# Nanobody variants against a Gemmatimonadales S-adenosylmethionine decarboxylase

Target, S-adenosylmethionine decarboxylase from a Gemmatimonadales bacterium: MDPAFNFHLHELTAISGARLADASGLSSVVVAAAGAVGMPPLGPPIVRGGPRGVVVVLLCRDGHIILHTLPDEGVCFVAVVARAPVDVDRGVQVISRGLARDGGRRGP

Starting nanobody (VHH): QWQLVESGGGLVQAGGSLRLSCTASGFTLSKYFAGWYRQTAGNEREWVAFILGGDTPLYADSVKGRFTISRDNAKNTVYLQMNSLKPEDTAVYYCATTEPTGSEISSWGQGTPVTVSS

The predicted pose of the binder on its target:
């Protein structure tokens, strides 16, 4: 029996702390990922920010996307969760590339 | 003193276009996410479109491909270009802002009515 949900959880490393503290930029990357996966959003992102870390949640018709950052550690947790059979790995890739630009390094 | 003022609403025939404007006073609009909701009588406000940091647009499914949101920071104004209008787009359109690090609407405009006739 196949699972009811299609999802990918990933921890990105070696990301600029400035990028991980930038709630506006993080929100834009999440929206880009939702677009690339074809997950229609239900509204603007929900954001909880602070210097210790930013959480971005985008609720979508058939799933959701969450980022949780630790700027001091250069680390970002990514979750792409879909009820529909969409390519959640592409969502993670869009987020990884969006956060890695201008000198970020990819994790192992 | 902080205000959002919408303009540009009116009557238009189906298939027509309108451009809504929302100008902020008392604060800098570019420090916020900004966009539009709409409301018909007896219903809750429905999200339409938002513009995020870096001018990244985000649209509800019902308007995607027909509406375009943009921002002019020098004029402290956000715009909604509404093309290919349908009677179901008839509503009062409200400008709204939210802080990039918050989850609740920070400010609402008073609304601009749009009527799309058959």
């Amino acid at each position: 029996m196949d699972p009811a949900f299609n999802f990918h959880l990933h921890e990105l490393t070696a990301i600029s702390g400035a990028r991980l503290a930038d709630a506006s930029g993080l929100s834009s990357v999440v929206v880009a990922a939702a677009g690339a996966v074809g997950m229609p959003p239900l509204g603007p992102p929900i954001v909880r920010g602070g210097p210790r870390g930013v959480v971005v949640v985008l609720l979508c018709r058939d799933g959701h996307i969450i980022l949780h950052t630790l700027p001091d550690e250069g680390v970002c947790f990514v979750a792409v969760v879909a009820r529909a059979p969409v390519d959640v790995d592409r969502g993670v890739q869009v987020i990884s590339r969006g956060l890695a630009r201008d000198g970020g390094r990819r994790g192992p | 003193q902080w205000q959002l003022v919408e303009s540009g609403g009116g009557l238009v025939q189906a298939g027509g276009s309108l451009r809504l404007s929302c100008t902020a006073s008392g604060f800098t609009l570019s420090k916020y996410f900004a966009g539009w909701y709409r409301q018909t009588a007896g219903n809750e406000r429905e999200w339409v479109a938002f513009i995020l940091g870096g001018d990244t647009p985000l649209y509800a499914d019902s308007v995607k491909g027909r509406f375009t949101i943009s921002r002019d920071n020098a004029k402290n104004t956000v715009y909604l270009q509404m093309n290919s209008l349908k009677p179901e787009d008839t509503a009062v359109y409200y400008c709204a802002t939210t802080e990039p690090t918050g989850s609740e609407i920070s400010s609402w405009g008073q609304g601009t009515p749009v009527t799309v006739s058959s």

The site on the target spans a helix (Ala23, Ser24, Ser27, Ser28, Val31), a proline-rich loop (Pro40 to Pro45) and the following strand (Ile46, Val47). The binder's CDR1 and CDR2 face the helix, CDR2 and framework Trp47 cover the loop, and CDR3 reaches the strand. Framework Asp61 forms a salt bridge with target Arg61.

Numbering is sequential along each chain and follows no antibody scheme. All structures and binding outcomes here are computed predictions, not measurements. Each mutant is compared with the baseline, the best design up to that point.

## CDR1 and CDR2 at the helix

F33H alters a CDR1 phenylalanine that rests against target Ser24 and Ser27. The replacement is predicted to be tolerated, without gain, and is not kept. Histidine only grazes the serines, and binder Leu52 loses its contact with target Val31. A smaller flat ring appears to suffice here.

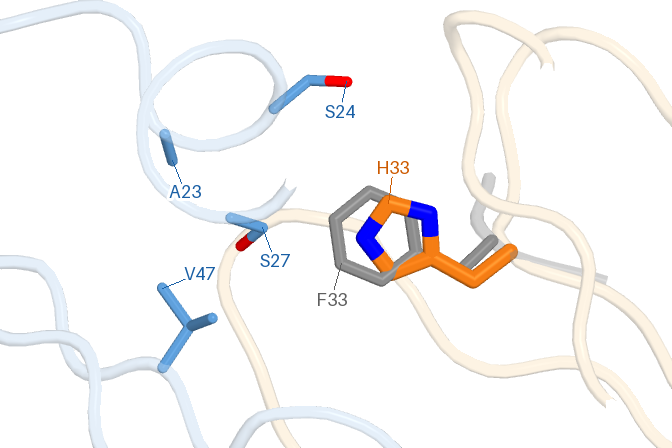
F33H is shown with target Ala23, Ser24, Ser27 and Val47, with the old side chain gray, the new one orange and target residues blue. These views use one predicted model apiece and draw its polar contacts as dashes; a bond that most other predictions lack is treated as absent in the text.

G53K+T56L changes two CDR2 residues: Gly53, whose backbone hydrogen-bonds to target Ser24 and Ser28, and Thr56, which also bonds to Ser28. The pair is predicted to impair binding and is dropped. The mutant has no reliable pose, but leucine lacks threonine's hydroxyl, and lysine may crowd the helix.

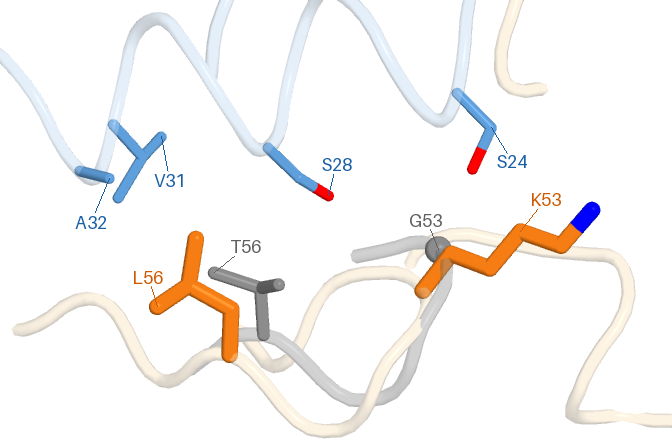
G53K+T56L is shown with target Ser24, Ser28, Val31 and Ala32.

L52E+P57W replaces CDR2 Leu52, which lies against target Ser27, Val31 and Pro45, and Pro57, which brushes Val31. The combination is predicted to be severely damaging and is discarded. Its placement is uncertain. Burying a carboxylate on a largely nonpolar patch could be costly, as could the bulk of tryptophan.

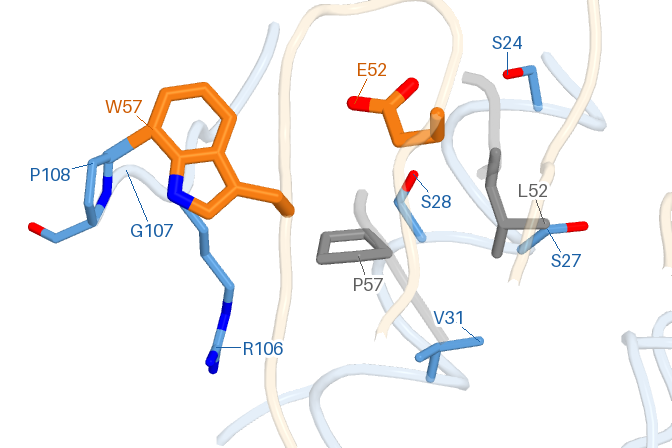
L52E+P57W appears with target Ser24, Ser27, Ser28, Val31 and Arg106 to Pro108.

## Contacts along the loop and strand

In L58S+G102H, the binder loses CDR2 Leu58, seated between target Val31 and Pro41, and CDR3 Gly102, in faint contact with target Val47. Predicted binding is impaired, so the baseline stands. No dependable pose emerges. Serine may be too small and polar for the patch, though the histidine could also contribute.

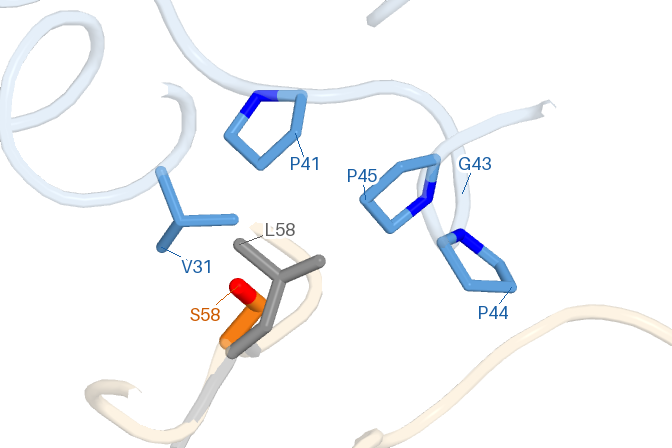
L58S is overlaid on the baseline pose beside target Val31, Pro41, Gly43, Pro44 and Pro45.

P100Y+S103M acts on CDR3, where Pro100 skims target Ala23, Ser24 and Val47, and Ser103 contacts target Ile46. This mutant is predicted to impair binding and is set aside. Its contacts cannot be assigned with confidence, but removing proline may loosen the shape of CDR3.

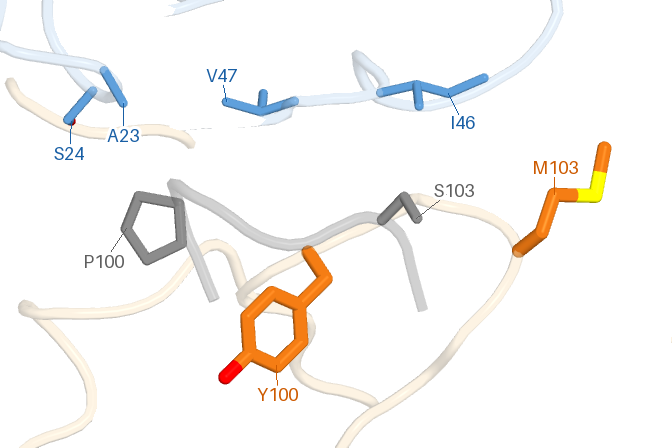
P100Y+S103M is overlaid on the baseline pose beside target Ala23, Ser24, Ile46 and Val47.

F50L+T56W removes the ring of CDR2 Phe50 from target Pro44, along with the Thr56 hydroxyl near target Ser28. A large impairment of binding is predicted, and neither replacement is kept. The pose is unresolved. Rings often stack well on proline, so losing the ring, the threonine's hydrogen bond or both may matter.

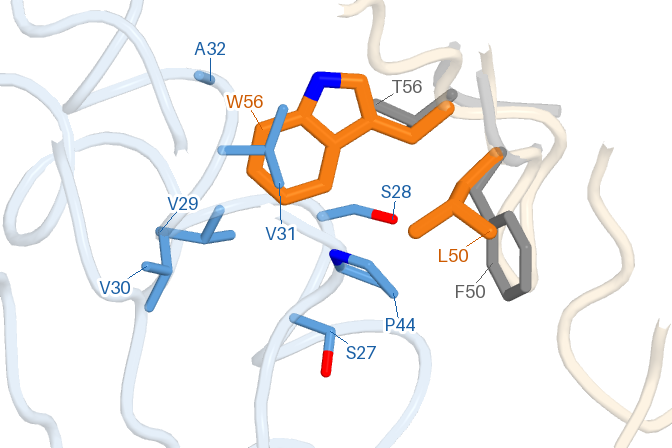
F50L+T56W is overlaid on the baseline pose beside target Ser27 to Ala32 and Pro44.

F50V+L52T shortens binder Phe50, on target Pro44, and binder Leu52, on target Ser27, Val31 and Pro45. The pair is predicted to be highly damaging and is dropped. No trustworthy pose results; these short, branched side chains plausibly leave gaps over the loop and helix.

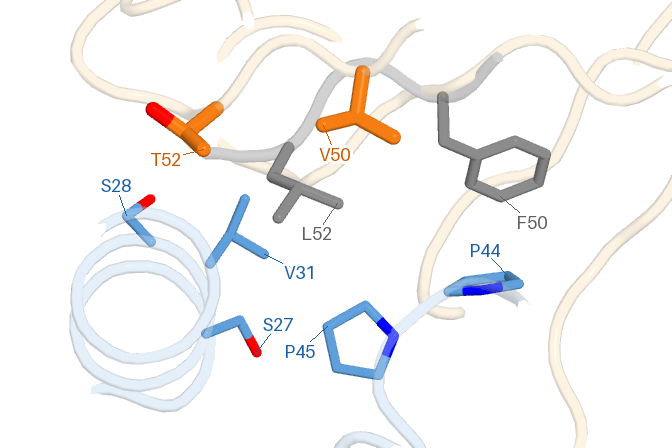
F50V+L52T is shown with target Ser27, Ser28, Val31, Pro44 and Pro45.

F50H exchanges the phenyl ring on target Pro44 for an imidazole. It is predicted to improve binding, and this mutant becomes the baseline. His50 sits against the same proline, so the contacts do not explain the gain. A smaller, more polar ring may fit better while still offering a flat face.

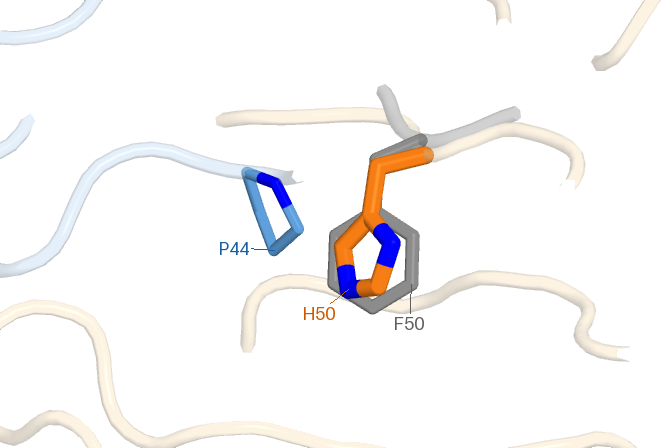
F50H is shown with target Pro44.

P57T+T98R changes CDR2 Pro57, at the edge of target Val31, and CDR3 Thr98, which has no consistent target contact. The pair is predicted to be advantageous and joins F50H in the baseline. Thr57 remains peripheral, while Arg98 hydrogen-bonds to the backbone of target Pro45. Arginine's reach is a plausible cause, although neither replacement is tested alone.

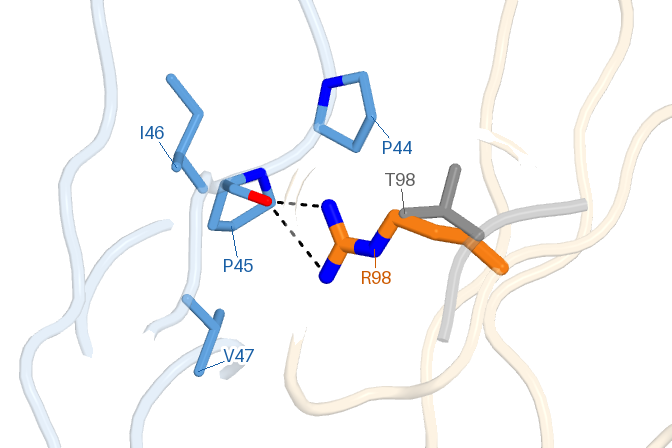
T98R is shown with target Pro44, Pro45, Ile46 and Val47.

## Packing around target Ser27, Val31 and Pro41

F33W+L58F enlarges binder Phe33, against target Ser24 and Ser27, and binder Leu58, against target Val31 and Pro41. The mutant is predicted to impair binding greatly and is discarded. Trp33 meets target Ser27, Pro45 and Val47, and Phe58 adds target Pro44 and Pro45, while binder Leu52 loses Pro45. The larger rings may win their contacts by disturbing the existing fit.

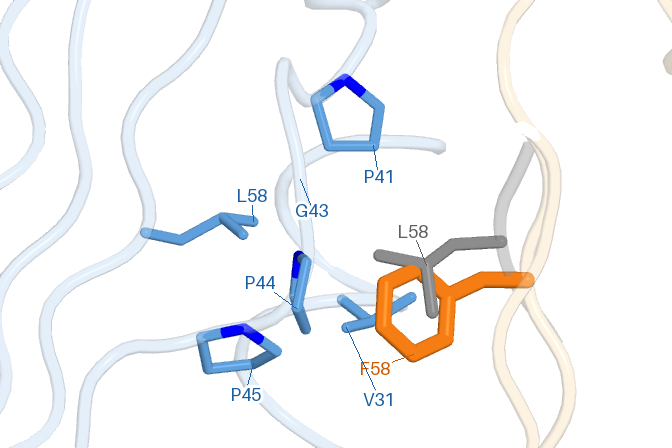
Binder L58F appears with the target's Val31, Pro41, Gly43, Pro44, Pro45 and its own Leu58.

L58I+T101L alters the same leucine and CDR3 Thr101, which in this baseline contacts target Val47 and Gly49. The combination is predicted to be damaging and is not kept. Ile58 retains target Val31 and Pro41, whereas Leu101 keeps only Gly49. The lost Val47 contact or isoleucine's different branching could be responsible.

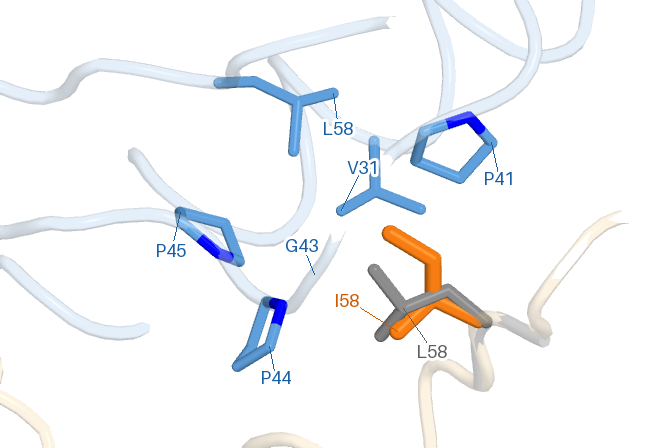
Binder L58I appears with target Val31, Pro41, Gly43, Pro44, Pro45 and Leu58.

F33R puts arginine in place of the CDR1 ring beside target Ser24 and Ser27. Predicted binding is sharply impaired, leaving the baseline unchanged. The mutant cannot be placed reliably. Given the earlier tolerance of histidine, the difficulty is probably length, charge or loss of the ring more than polarity itself.

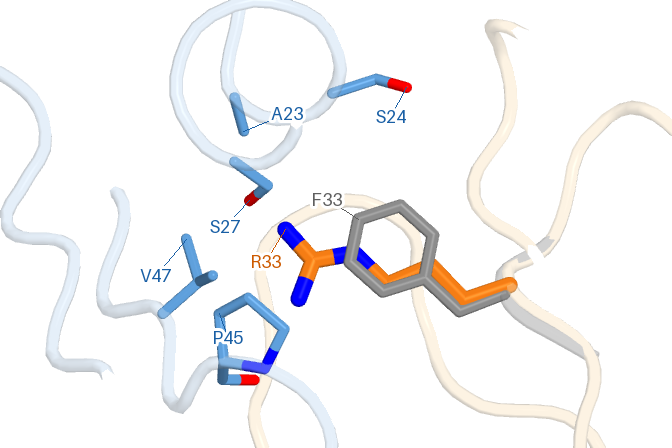
F33R is overlaid on the baseline pose beside target Ala23, Ser24, Ser27, Pro45 and Val47.

L58R introduces arginine where the binder's leucine spans target Val31 and Pro41. This replacement is predicted to be severely damaging and is dropped. Although its pose is uncertain, these two nonpolar residues would probably do little to compensate a charge removed from water.

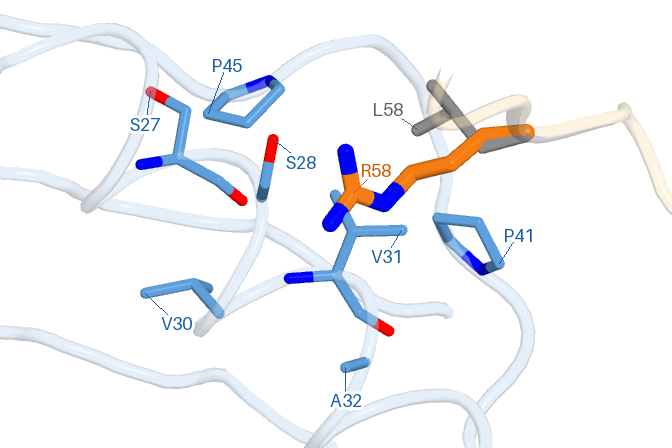
L58R is overlaid on the baseline pose beside target Ser27, Ser28, Val30 to Ala32, Pro41 and Pro45.

## CDR3 and CDR2 beside the strand and helix

P100F+G102Y replaces binder Pro100, lightly touching target Ala23, Ser24 and Val47, and binder Gly102, which now shares a backbone hydrogen bond with Val47. The pair is predicted to impair binding strongly and is discarded. Phe100 contacts target Ser24 and binder Thr101 gains a backbone bond to target Gly49, but Tyr102 loses the bond to Val47. The rings may shift CDR3 along the strand.

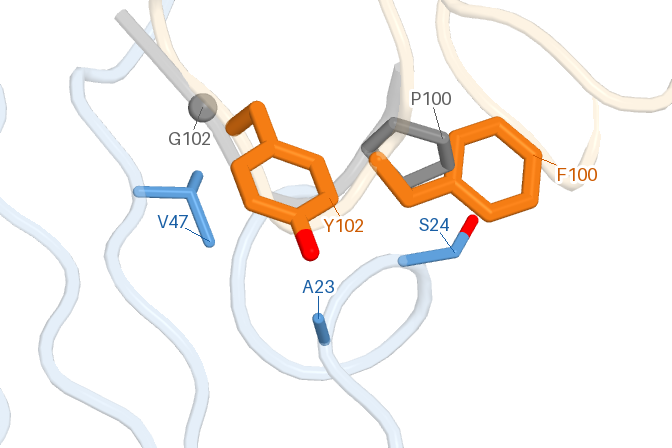
P100F+G102Y is shown with target Ala23, Ser24 and Val47.

L52I moves the branch point of the CDR2 leucine, which now rests on target Ser27 and Pro45. The change is predicted to be neutral for binding, so leucine stays. Isoleucine keeps both contacts, suggesting that nonpolar volume matters more here than exact shape.

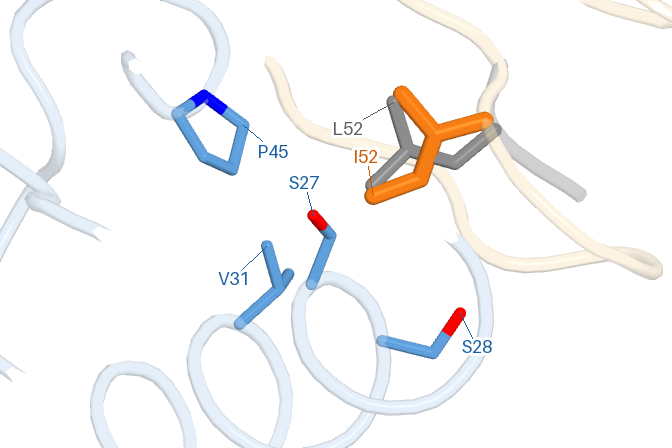
L52I is shown with target Ser27, Ser28, Val31 and Pro45.

G53L+T56V replaces binder Gly53, bonded to target Ser24 and Ser28, and binder Thr56, bonded to Ser28 and touching target Val31. Heavy damage to binding is predicted, and the baseline stands. Leu53 touches Ser24 and Val56 touches Val31, but the hydrogen bonds disappear. Binder Phe33 also loses target Ser24 and Ser27, and binder Leu52 loses Ser27, as if the helix were pushed away.

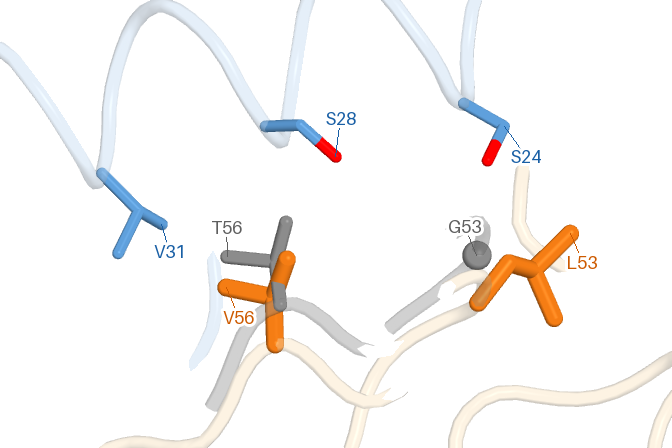
G53L+T56V is shown with target Ser24, Ser28 and Val31.

P100D substitutes aspartate for the CDR3 proline bordering target Ala23, Ser24 and Val47. It is predicted to be highly damaging and is not kept. No reliable pose is obtained, and proline's faint contacts do not explain so large an effect. Its ring may hold CDR3 in shape, and a charge may be unwelcome here as well.

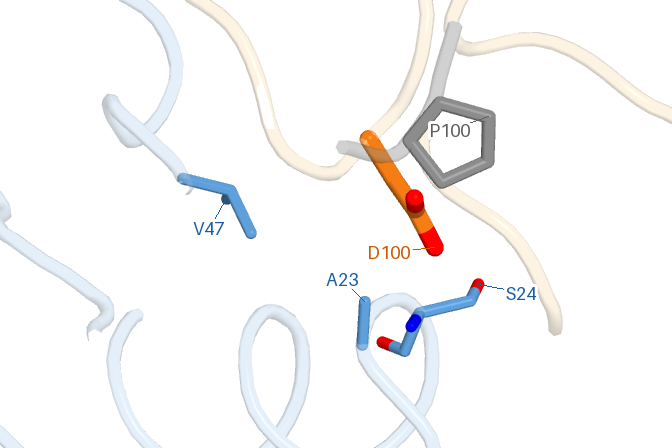
P100D is overlaid on the baseline pose beside target Ala23, Ser24 and Val47.

## The whole interface

The best design carries F50H+P57T+T98R. It is predicted to bind far better than the starting nanobody, with moderate confidence in the modelled interface.

Its sequence is: QWQLVESGGGLVQAGGSLRLSCTASGFTLSKYFAGWYRQTAGNEREWVAHILGGDTTLYADSVKGRFTISRDNAKNTVYLQMNSLKPEDTAVYYCATREPTGSEISSWGQGTPVTVSS

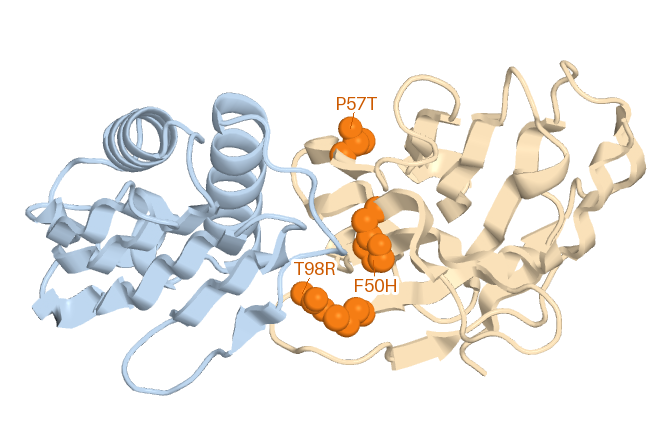
The final complex shows the target in pale blue and the binder in pale orange, with side chains that differ from the start as orange spheres.

At the target's proline-rich loop, the predictions favor flat rings: binder Trp47 across target Pro41 to Pro44, and histidine over phenylalanine at binder position 50. Binder Asp61 pairs with target Arg61, though neither it nor Trp47 is varied. Binder Arg98, favored together with Thr57, supplies a long hydrogen-bond donor to the loop backbone.

At the helix, they favor a modest ring at binder position 33, leucine or isoleucine at 52 and leucine at 58, with Gly53 and Thr56 bonding to the target's serines. Near the strand, they favor keeping binder Pro100, Thr101 and Gly102, the last bonded to the backbone of target Val47. The evidence for positions 53, 56, 101 and 102 comes only from paired replacements.

The predictions most clearly disfavor arginine at binder positions 33 and 58 and aspartate at 100. The paired mutants also argue against bulky residues at the two glycines, aliphatic residues at 50, polar residues at 52, and larger rings that add contacts at the expense of existing packing or hydrogen bonds.